# Design review: antibody variants against holo-[acyl-carrier-protein] synthase

The target is holo-[acyl-carrier-protein] synthase from Candidatus Pelagibacterales, possibly a single domain of it.

Target sequence: MRIVGIGVDIIENKRIKNSLKNLKFRKRIYSTKELAQSSLSKNKVGFFSKRFAAKEAFAKALGTGFSGNLNFKDIEIVNDKKGKPYYLKSKKISKIIHKNFNIKKYNCFLSISDEKDYSTAFTIIQSI

Starting antibody, heavy and light variable domains: VH: QVQLQQPGTDLVKPGASVKLSCKASGYLVRFYDLHWVKQRPGQGLEWIGNIDLWDGKTNQNEKFKNKATLTVDKSSSTAYMHLSSLTSEDSAVYYCAIDNELSLYWGQGTTLTVSS VL: DIVMTQSQKFMSTSVGDRVSVTCKASQNVGNNVAWYQQKPGQSPKALIYSASSRASGVPDRFTGSGSGTDFTLTISDVQSEDLTEYFCEQNYKTPLTFGGGTKLEIK

Backbone model:
């Protein structure tokens, strides 16, 4: 097992709050599933800020950013039964990881922390 | 916070072309549309068009479709407007502006003077 | 194209007064109207979006009202720095269109 990528991102929550007024921004950044999940959150700005940070951290862990065919909404964050966030696996993400690192089996790890004004996310991509 | 940097002035001759620039910076700016607006004294404000800073797609006022061409360098978030076949009627202040809160945040403008 | 008409090109007022700048759209634009202030030699600055919402950092003395075709920017307790030009804008349909402007002057 080998770590093939690491990424971290920090964002200011109020910048997300302002951008959420813009429908184009919401639909570009967040998947339909994530937009639907936001209705269950008491803190929508926090919900979206943490997911934005997680998507940026993932792109940094790839080392490519959002160049090529990778879009923000392709990187989906979901919660397990205990509320722990994780990245949803998909064929598109697996193809991108395979192309970028030449690996077929992998784990993606996500850790999220936030304060009143900021959200941060940390990503590890590990080969199996 | 968004910042828009435009050159202050440009002086060109009739019949020439010019490429005006607008460098957009700030958190999340790459996800917005950048607009170009013309202002002449007595003629008011005229919308030329916009460009999506993320994907480069444009919408343009039909009045300007043969006058102005909008492009973007996505890596630097620098928008460009190419104006062709310049005449004295093209002498104006040209603003770029970002639509990020259901209104426009404006750059300082470039004063273009077309003079023989 | 949607025509935005500001019928008053100039309005006289005094510091401390209440003044209203009007704007009329040639068709229904809902609440898709913004108001801008432009001081001489400066770029426009947003005051109001969505007809009645104040932009960040705009003093409470600026209020917007109206919907559909008739819109008003009201300045209560006019200050000397408010004696400048104001534009409405519709952002309902492209091309975006602007009112001709209203200049506030000292009485």
């Amino acid at each position: 097992m080998r770590i093939v990528g690491i990424g971290v991102d920090i964002i200011e929550n109020k910048r997300i709050k302002n951008s959420l007024k813009n429908l184009k921004f919401r639909k570009r950044i967040y998947s339909t599933k994530e937009l639907a999940q936001s209705s269950l959150s008491k803190n929508k700005v926090g919900f979206f800020s943490k997911r934005f940070a997680a998507k940026e951290a993932f792109a940094k862990a790839l080392g490519t950013g959002f160049s090529g065919n990778l879009n923000f909404k392709d990187i989906e964050i979901v919660n397990d039964k205990k509320g722990k966030p994780y990245y949803l696996k998909s064929k598109k993400i697996s193809k991108i990881i395979h192309k970028n690192f030449n690996i077929k089996k992998y784990n993606c790890f996500l850790s999220i922390s936030d304060e009143k004004d900021y959200s941060t996310a940390f990503t590890i991509i590990q080969s199996i | 916070q968004v910042q828009l940097q435009q050159p202050g002035t440009d002086l060109v001759k009739p019949g020439a072309s010019v490429k005006l620039s607008c460098k957009a910076s700030g958190y999340l700016v790459r996800f917005y549309d950048l607009h170009w607006v013309k202002q002449r004294p007595g003629q008011g404000l005229e919308w030329i068009g916009n460009i999506d800073l993320w994907d480069g797609k444009t919408n343009q006022n039909e009045k300007f479709k043969n006058k102005a061409t909008l492009t973007v360098d996505k890596s630097s978030s620098t928008a460009y407007m190419h104006l062709s076949s310049l005449t004295s009627e093209d002498s104006a202040v040209y603003y770029c502006a970002i639509d990020n809160e259901l209104s426009l945040y404006w750059g300082q403008g470039t004063t273009l003077t077309v003079s023989s | 194209d949607i025509v935005m008409t500001q019928s008053q090109k100039f309005m006289s007022t005094s510091v401390g007064d209440r003044v209203s700048v009007t704007c009329k759209a040639s068709q229904n634009v809902g609440n898709n109207v913004a108001w801008y202030q432009q001081k001489p030699g400066q770029s426009p600055k947003a005051l109001i979006y969505s007809a009645s919402s104040r932009a960040s950092g705009v003093p409470d003395r600026f209020t917007g009202s109206g919907s559909g075709t008739d819109f008003t920017l009201t300045i209560s307790d006019v200050q000397s720095e408010d004696l400048t030009e104001y534009f409405c804008e519709q952002n309902y349909k492209t091309p975006l269109t602007f009112g001709g402007g209203t200049k506030l002057e000292i009485k």

The structures and binding outcomes described here were all computed by a prediction model; none was measured.

## Heavy-chain N100M

Residues are numbered sequentially along each chain. Heavy-chain Asn100 sat in CDR-H3 and made no steady contact with the target. The change replaced its polar amide with the longer, more hydrophobic side chain of methionine.

The predicted consequence for complex formation was a gain, and the variant became the current lead. Met100 made no steady contact with the target either, so the contacts do not explain the improvement. An indirect effect within the antibody is possible, but nothing in the modelled interface shows one.

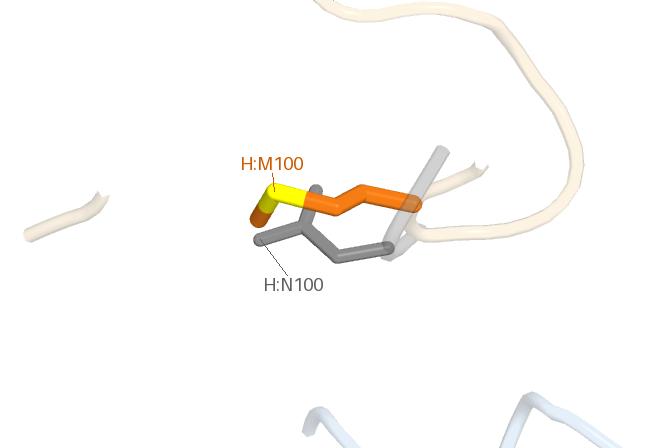
Close-up of heavy-chain N100M, with the old side chain in gray and the new one in orange; no target residue is close enough to be drawn. In every panel, a dashed line is a polar contact in that particular model; the discussion ignores those that don't recur across predictions.

## Heavy-chain W54Y

Trp54, in CDR-H2, lay against target Arg28, Phe66 and Phe72. The change kept an aromatic ring but made it smaller and added a hydroxyl.

The model output for this variant was essentially unaltered binding to the target, so the current lead kept Trp54. Tyr54 still packed against Arg28 but no longer reached the two phenylalanines. Elsewhere, heavy-chain Glu101 gained a backbone-to-backbone hydrogen bond with target Lys21, while heavy-chain Leu28 lost its packing on Arg15. Retaining an aromatic ring against Arg28 may have been enough to hold the prediction level.

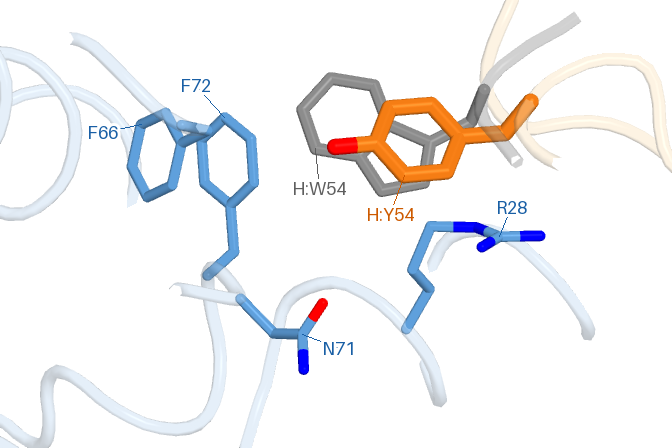
Close-up of heavy-chain W54Y, with target residues Arg28, Phe66, Asn71 and Phe72.

## Heavy-chain F31Y

Phe31, in CDR-H1, was buried among target Phe25, Ile29, Phe52 and Phe72, and its backbone hydrogen-bonded to Arg28. The change added a single hydroxyl to the ring.

Placed in the current lead, F31Y shifted predicted binding unfavorably, and by a large margin. The lead was unchanged. The model gave no pose trustworthy enough to assign contacts to Tyr31. The likely problem is polarity: the hydroxyl would have had to sit among mostly hydrophobic side chains.

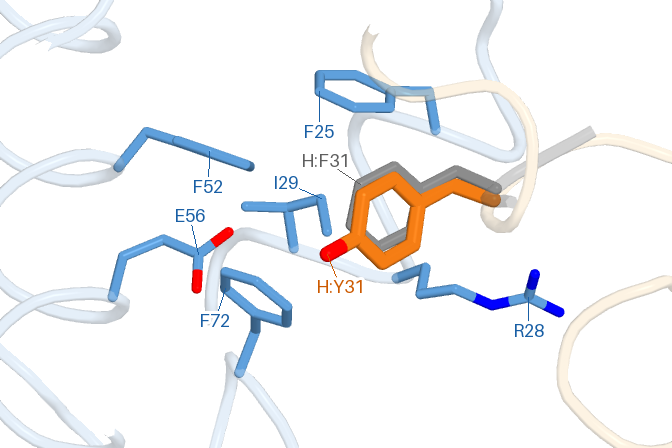
Close-up of heavy-chain F31Y, with target residues Phe25, Arg28, Ile29, Phe52, Glu56 and Phe72.

## Heavy-chain R30N

Arg30, next to Phe31 in CDR-H1, formed a salt bridge with target Glu56. The change put a shorter, uncharged amide in its place.

With R30N tried, binding to the target dropped sharply, per the model, and Arg30 stayed in the current lead. No reliable placement emerged for Asn30. The likely reason is charge: asparagine cannot form a salt bridge with Glu56.

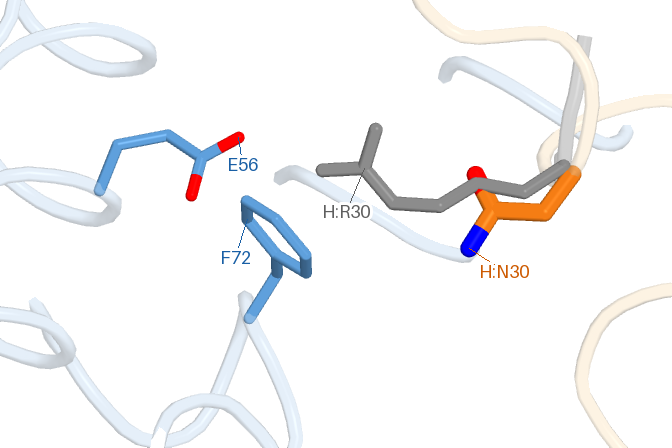
Close-up of heavy-chain R30N, laid onto the earlier design's pose, with target residues Glu56 and Phe72.

## Heavy-chain Y32V

Tyr32, also in CDR-H1, hydrogen-bonded to target Ser19 and packed against Asn22. The change removed both the ring and the hydroxyl, leaving a small hydrophobic side chain.

In the Y32V variant, predicted recognition of the target was intact, neither clearly better nor worse, and the current lead stayed as it was. Val32 kept the packing on Asn22 but lost the hydrogen bond to Ser19. Nearby, heavy-chain Tyr27 gained packing on Phe52, and Leu28 exchanged Arg15 for Ser19. The hydrogen bond to Ser19 therefore appeared dispensable in the model, perhaps because these other contacts compensated.

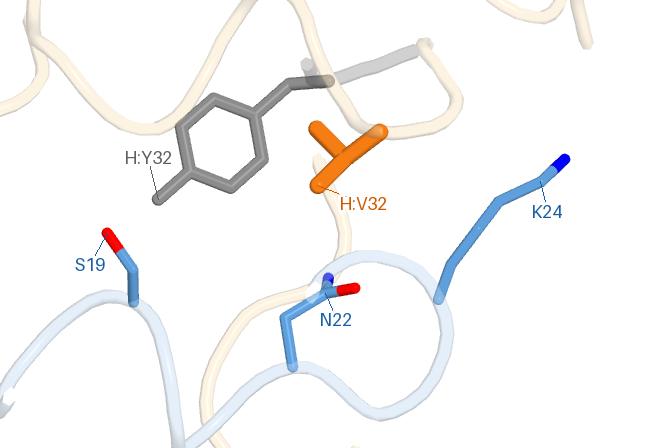
Close-up of heavy-chain Y32V, with target residues Ser19, Asn22 and Lys24.

## Heavy-chain F31V

This change returned to Phe31 and its surroundings of Phe25, Ile29, Phe52 and Phe72. Valine is hydrophobic like phenylalanine, but smaller and without a ring.

The predicted consequence for complex formation was a large loss, and Phe31 was retained. The position of Val31 could not be modelled with confidence. Valine has the right polarity, so the shortfall was probably in size and aromatic surface.

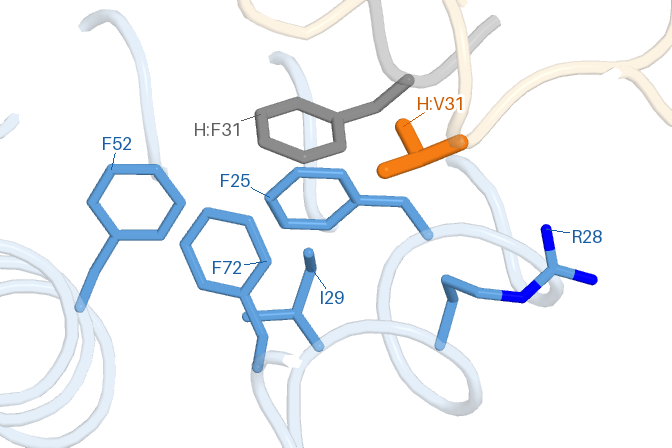
Close-up of heavy-chain F31V, with target residues Phe25, Arg28, Ile29, Phe52 and Phe72.

## Heavy-chain F31I

Isoleucine was placed at the same site, against the same four hydrophobic target residues. It is bulkier than valine but still lacks a ring.

The model output was severely impaired binding to the target, and the current lead did not change. Again, no dependable contacts could be read for the new side chain. The extra bulk over valine did not rescue the prediction, which suggests that a flat aromatic ring matters here.

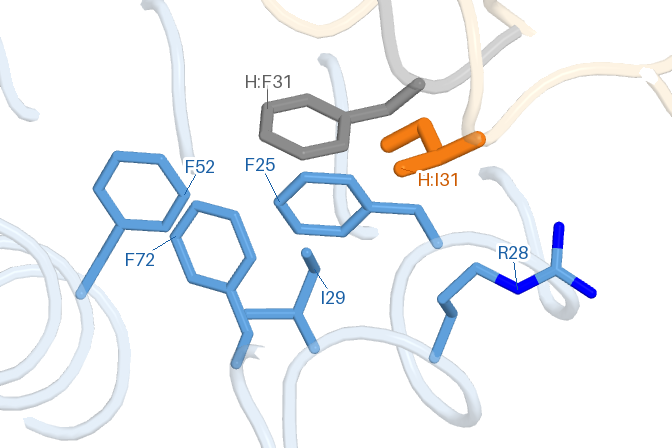
Close-up of heavy-chain F31I, with target residues Phe25, Arg28, Ile29, Phe52 and Phe72.

## Heavy-chain D99N

Asp99, in CDR-H3 beside Met100, came only marginally within reach of target Asn22. The change swapped its negatively charged carboxylate for a neutral amide of similar size.

Placed in the current lead, D99N shifted predicted binding favorably, and the variant became the new lead. The backbone of residue 99 now hydrogen-bonded to Asn22, and heavy-chain Tyr32 gained packing on Phe25. Because the new bond came from the backbone, the amide side chain did not make it directly. Losing the negative charge may have let the loop settle closer, though the contacts do not prove this.

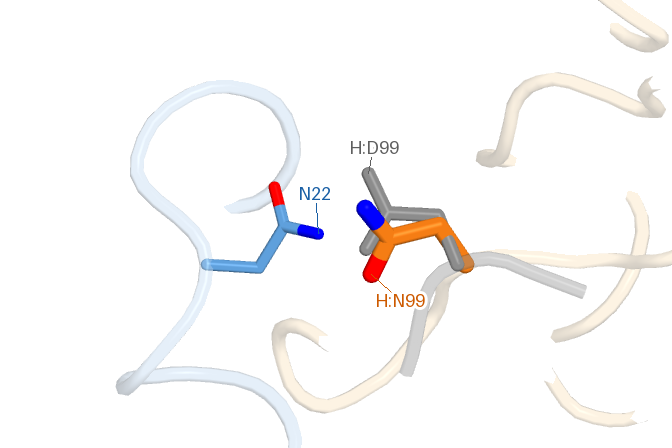
Close-up of heavy-chain D99N, with target residue Asn22.

## Light-chain Y49I

Tyr49, a framework residue of the light chain, hydrogen-bonded to target Lys21. The change replaced it with a purely hydrophobic side chain.

With Y49I tried, binding to the target dropped, per the model, and Tyr49 stayed in the current lead. Ile49 made no steady contact with the target. The likely reason is polarity, since isoleucine's side chain cannot hydrogen-bond to the lysine.

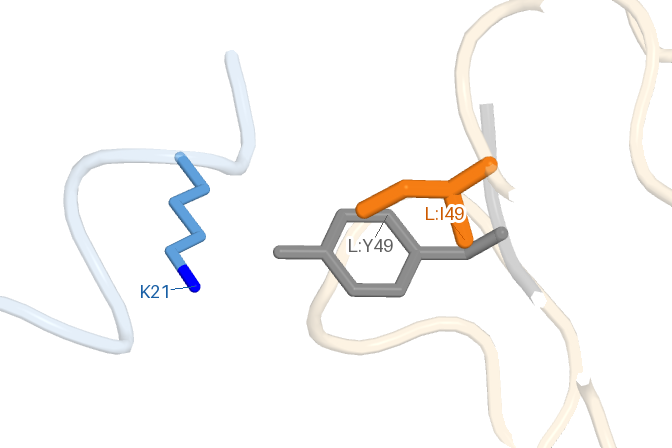
Close-up of light-chain Y49I, with target residue Lys21.

## Heavy-chain F31V, with Asn99 in place

Valine was placed at position 31 again, this time in the lead carrying Asn99. There, Phe31 packed on Phe25, Arg28, Ile29, Phe52 and Phe72, and its backbone still hydrogen-bonded to Arg28.

In this variant, predicted recognition of the target was far poorer, and the lead kept Phe31. As before, Val31 had no pose the model trusted. The improved CDR-H3 evidently did not offset the smaller, ringless side chain.

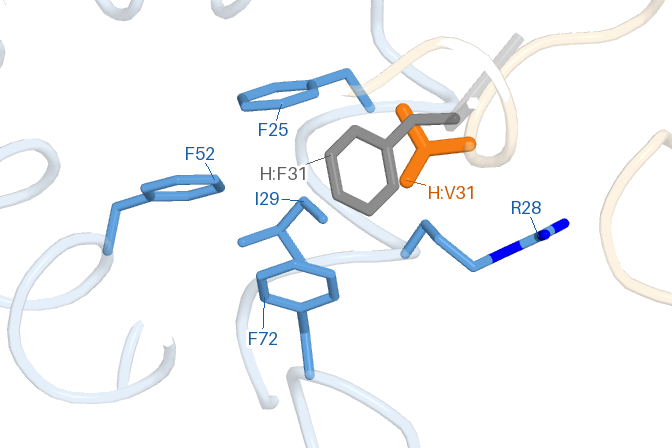
Close-up of heavy-chain F31V in the lead carrying Asn99, with target residues Phe25, Arg28, Ile29, Phe52 and Phe72.

## Heavy-chain F31N

Asparagine then took the place of Phe31 in the same surroundings. It is both small and polar.

The predicted consequence for complex formation was a large loss, and the current lead stood. No contacts could be assigned to Asn31 with confidence. A polar amide probably suited these hydrophobic neighbors poorly, and it also lacked the ring's packing surface.

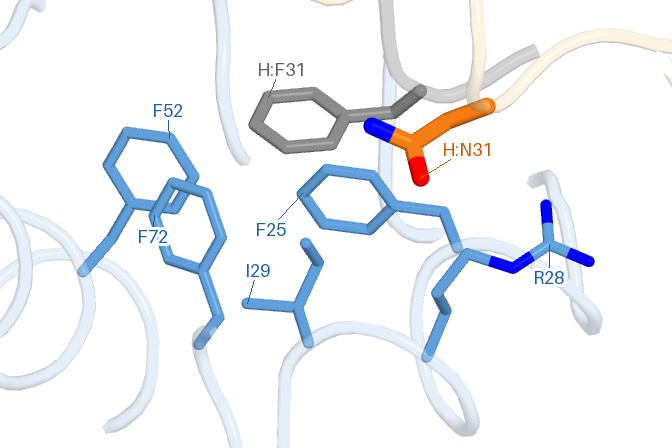
Close-up of heavy-chain F31N, with target residues Phe25, Arg28, Ile29, Phe52 and Phe72.

## Heavy-chain Y32F

In the current lead, Tyr32 hydrogen-bonded to Ser19 and packed on Asn22 and Phe25. The change removed only the hydroxyl and kept the ring.

The model output was improved binding to the target, and this variant became the current lead. Phe32 kept its packing on Asn22 and Phe25 and gave up the hydrogen bond to Ser19. Heavy-chain Asp33 also lost its packing on Lys24. A more hydrophobic ring probably suited the Phe25 side of this site, outweighing the lost hydrogen bond.

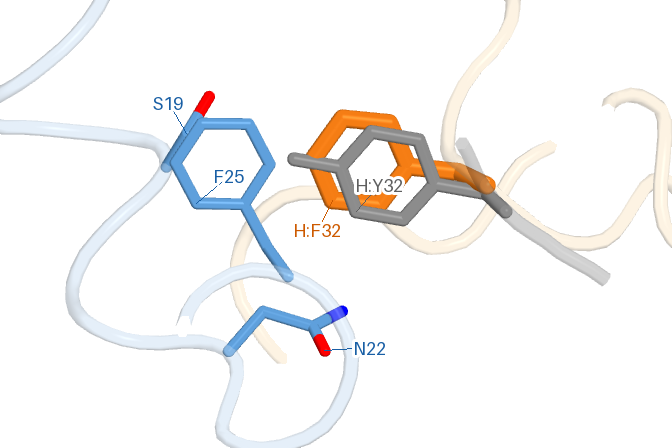
Close-up of heavy-chain Y32F, with target residues Ser19, Asn22 and Phe25.

## Heavy-chain Y27N

Tyr27, at the start of CDR-H1, hydrogen-bonded to target Asp9 and packed on Ile11, Arg15 and Phe52. The change replaced the large ring with a small amide.

Placed in the current lead, Y27N left predicted binding about where it was, and Tyr27 was kept. Asn27 retained only the packing on Arg15, while heavy-chain Asp33 regained packing on Lys24. The site seems tolerant in the model, despite its many contacts.

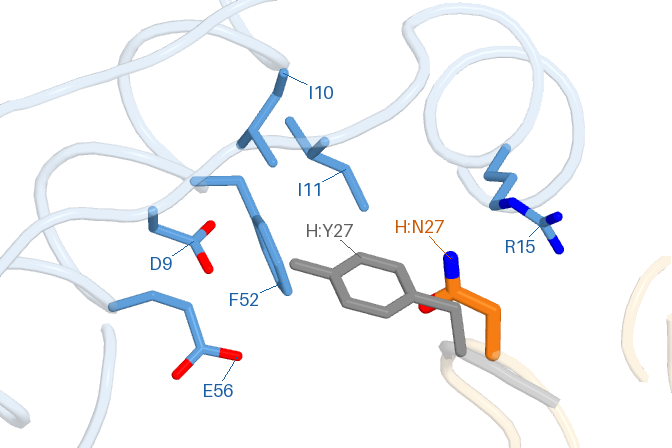
Close-up of heavy-chain Y27N, with target residues Asp9, Ile10, Ile11, Arg15, Phe52 and Glu56.

## Heavy-chain D52Y

Asp52, in CDR-H2, formed salt bridges with target Lys24 and Arg28. The change exchanged a small negative side chain for a large neutral ring.

With D52Y tried, binding to the target dropped steeply, per the model, and the lead kept Asp52. Tyr52 could not be placed reliably. The likely reason is the loss of the negative charge facing two positive residues, with the added bulk a possible further burden.

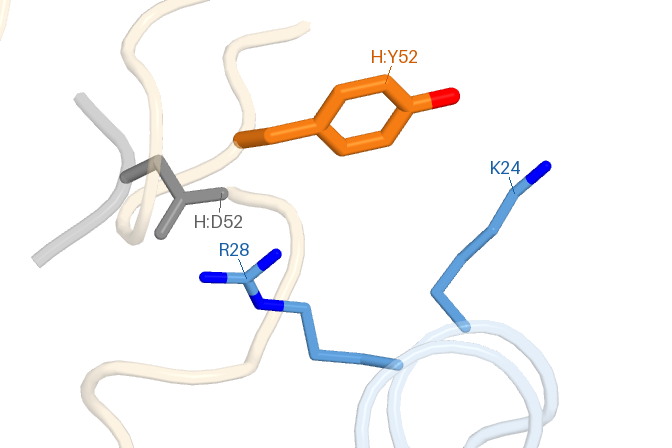
Close-up of heavy-chain D52Y, with target residues Lys24 and Arg28.

## Light-chain K93R

Lys93, in CDR-L3, made no steady contact with the target. The change kept the positive charge on a different side chain.

In the K93R variant, predicted recognition was intact, with no clear difference, and the current lead was unchanged. Arg93 made no steady contact either, which fits a conservative swap away from the modelled interface.

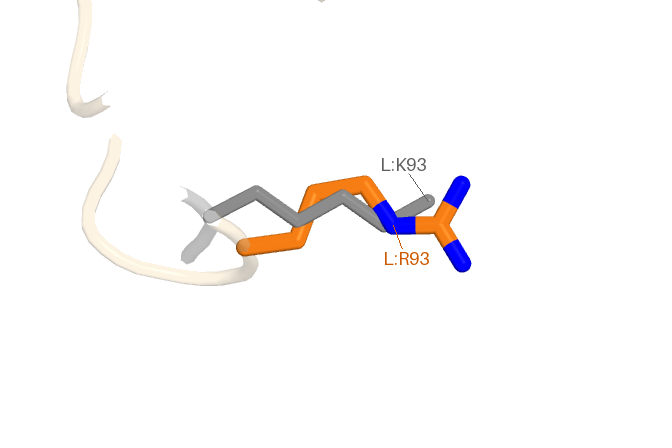
Close-up of light-chain K93R; no target residue is close enough to be drawn.

## Light-chain Y49E

This change returned to light-chain Tyr49 and its hydrogen bond to Lys21, substituting a negatively charged side chain.

The predicted consequence for complex formation was no clear difference, so Tyr49 stayed. Glu49 formed a salt bridge with Lys21, and heavy-chain Asp33 and Glu101 gained packing on Lys24 and Lys21 respectively. One polar interaction with the lysine probably stood in for another.

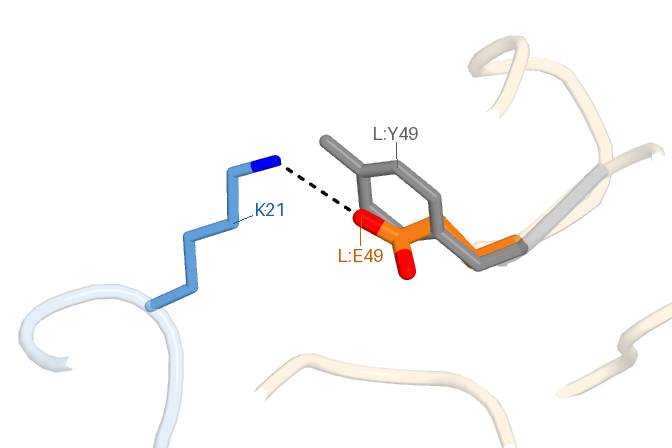
Close-up of light-chain Y49E, with target residue Lys21.

## The resulting design

The best design carried three heavy-chain changes, Y32F + D99N + N100M, and was predicted to bind far better than the starting antibody.

Final sequence: VH: QVQLQQPGTDLVKPGASVKLSCKASGYLVRFFDLHWVKQRPGQGLEWIGNIDLWDGKTNQNEKFKNKATLTVDKSSSTAYMHLSSLTSEDSAVYYCAINMELSLYWGQGTTLTVSS VL: DIVMTQSQKFMSTSVGDRVSVTCKASQNVGNNVAWYQQKPGQSPKALIYSASSRASGVPDRFTGSGSGTDFTLTISDVQSEDLTEYFCEQNYKTPLTFGGGTKLEIK

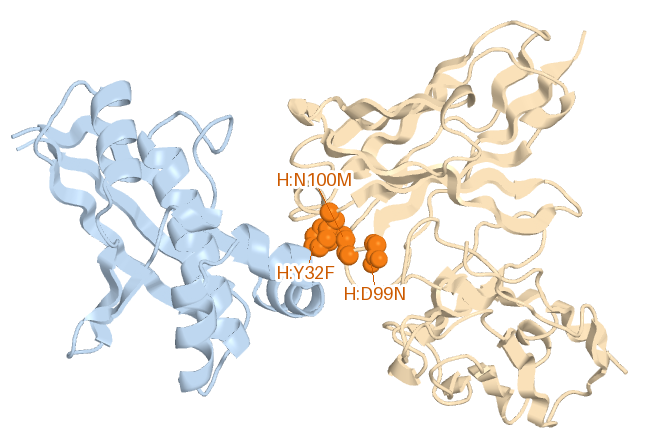
The whole final complex, with the target in pale blue, the binder in pale orange and the side chains that differ from the start as orange spheres.

## What this target wants from a binder

The predictions favor a heavy-chain CDR-H1 that presents phenylalanine at position 31 to the target's Phe25, Ile29, Phe52 and Phe72. Tyrosine, valine, isoleucine and asparagine were all predicted to be far worse there, so both added polarity and a missing ring are best avoided.

Charge pairing comes next. The predictions favor arginine at heavy-chain 30 facing Glu56, and aspartate at heavy-chain 52 facing Lys24 and Arg28; the one neutral replacement tried at each was strongly disfavored. Heavy-chain Asp33 and Asp55 formed similar salt bridges, with Lys24 and Arg28 respectively, but were never varied.

At heavy-chain 32, phenylalanine was favored over tyrosine, and valine matched tyrosine in an earlier lead, so the hydroxyl appears unnecessary. Light-chain 49 favors a side chain that can engage Lys21: tyrosine and glutamate served about equally, while isoleucine did not. Heavy-chain 54 tolerated tyrosine for tryptophan, and heavy-chain 27 tolerated asparagine for tyrosine.

In CDR-H3, asparagine was favored over aspartate at 99 and methionine over asparagine at 100. The reasons are less certain, particularly at 100, where neither residue made steady contact with the target.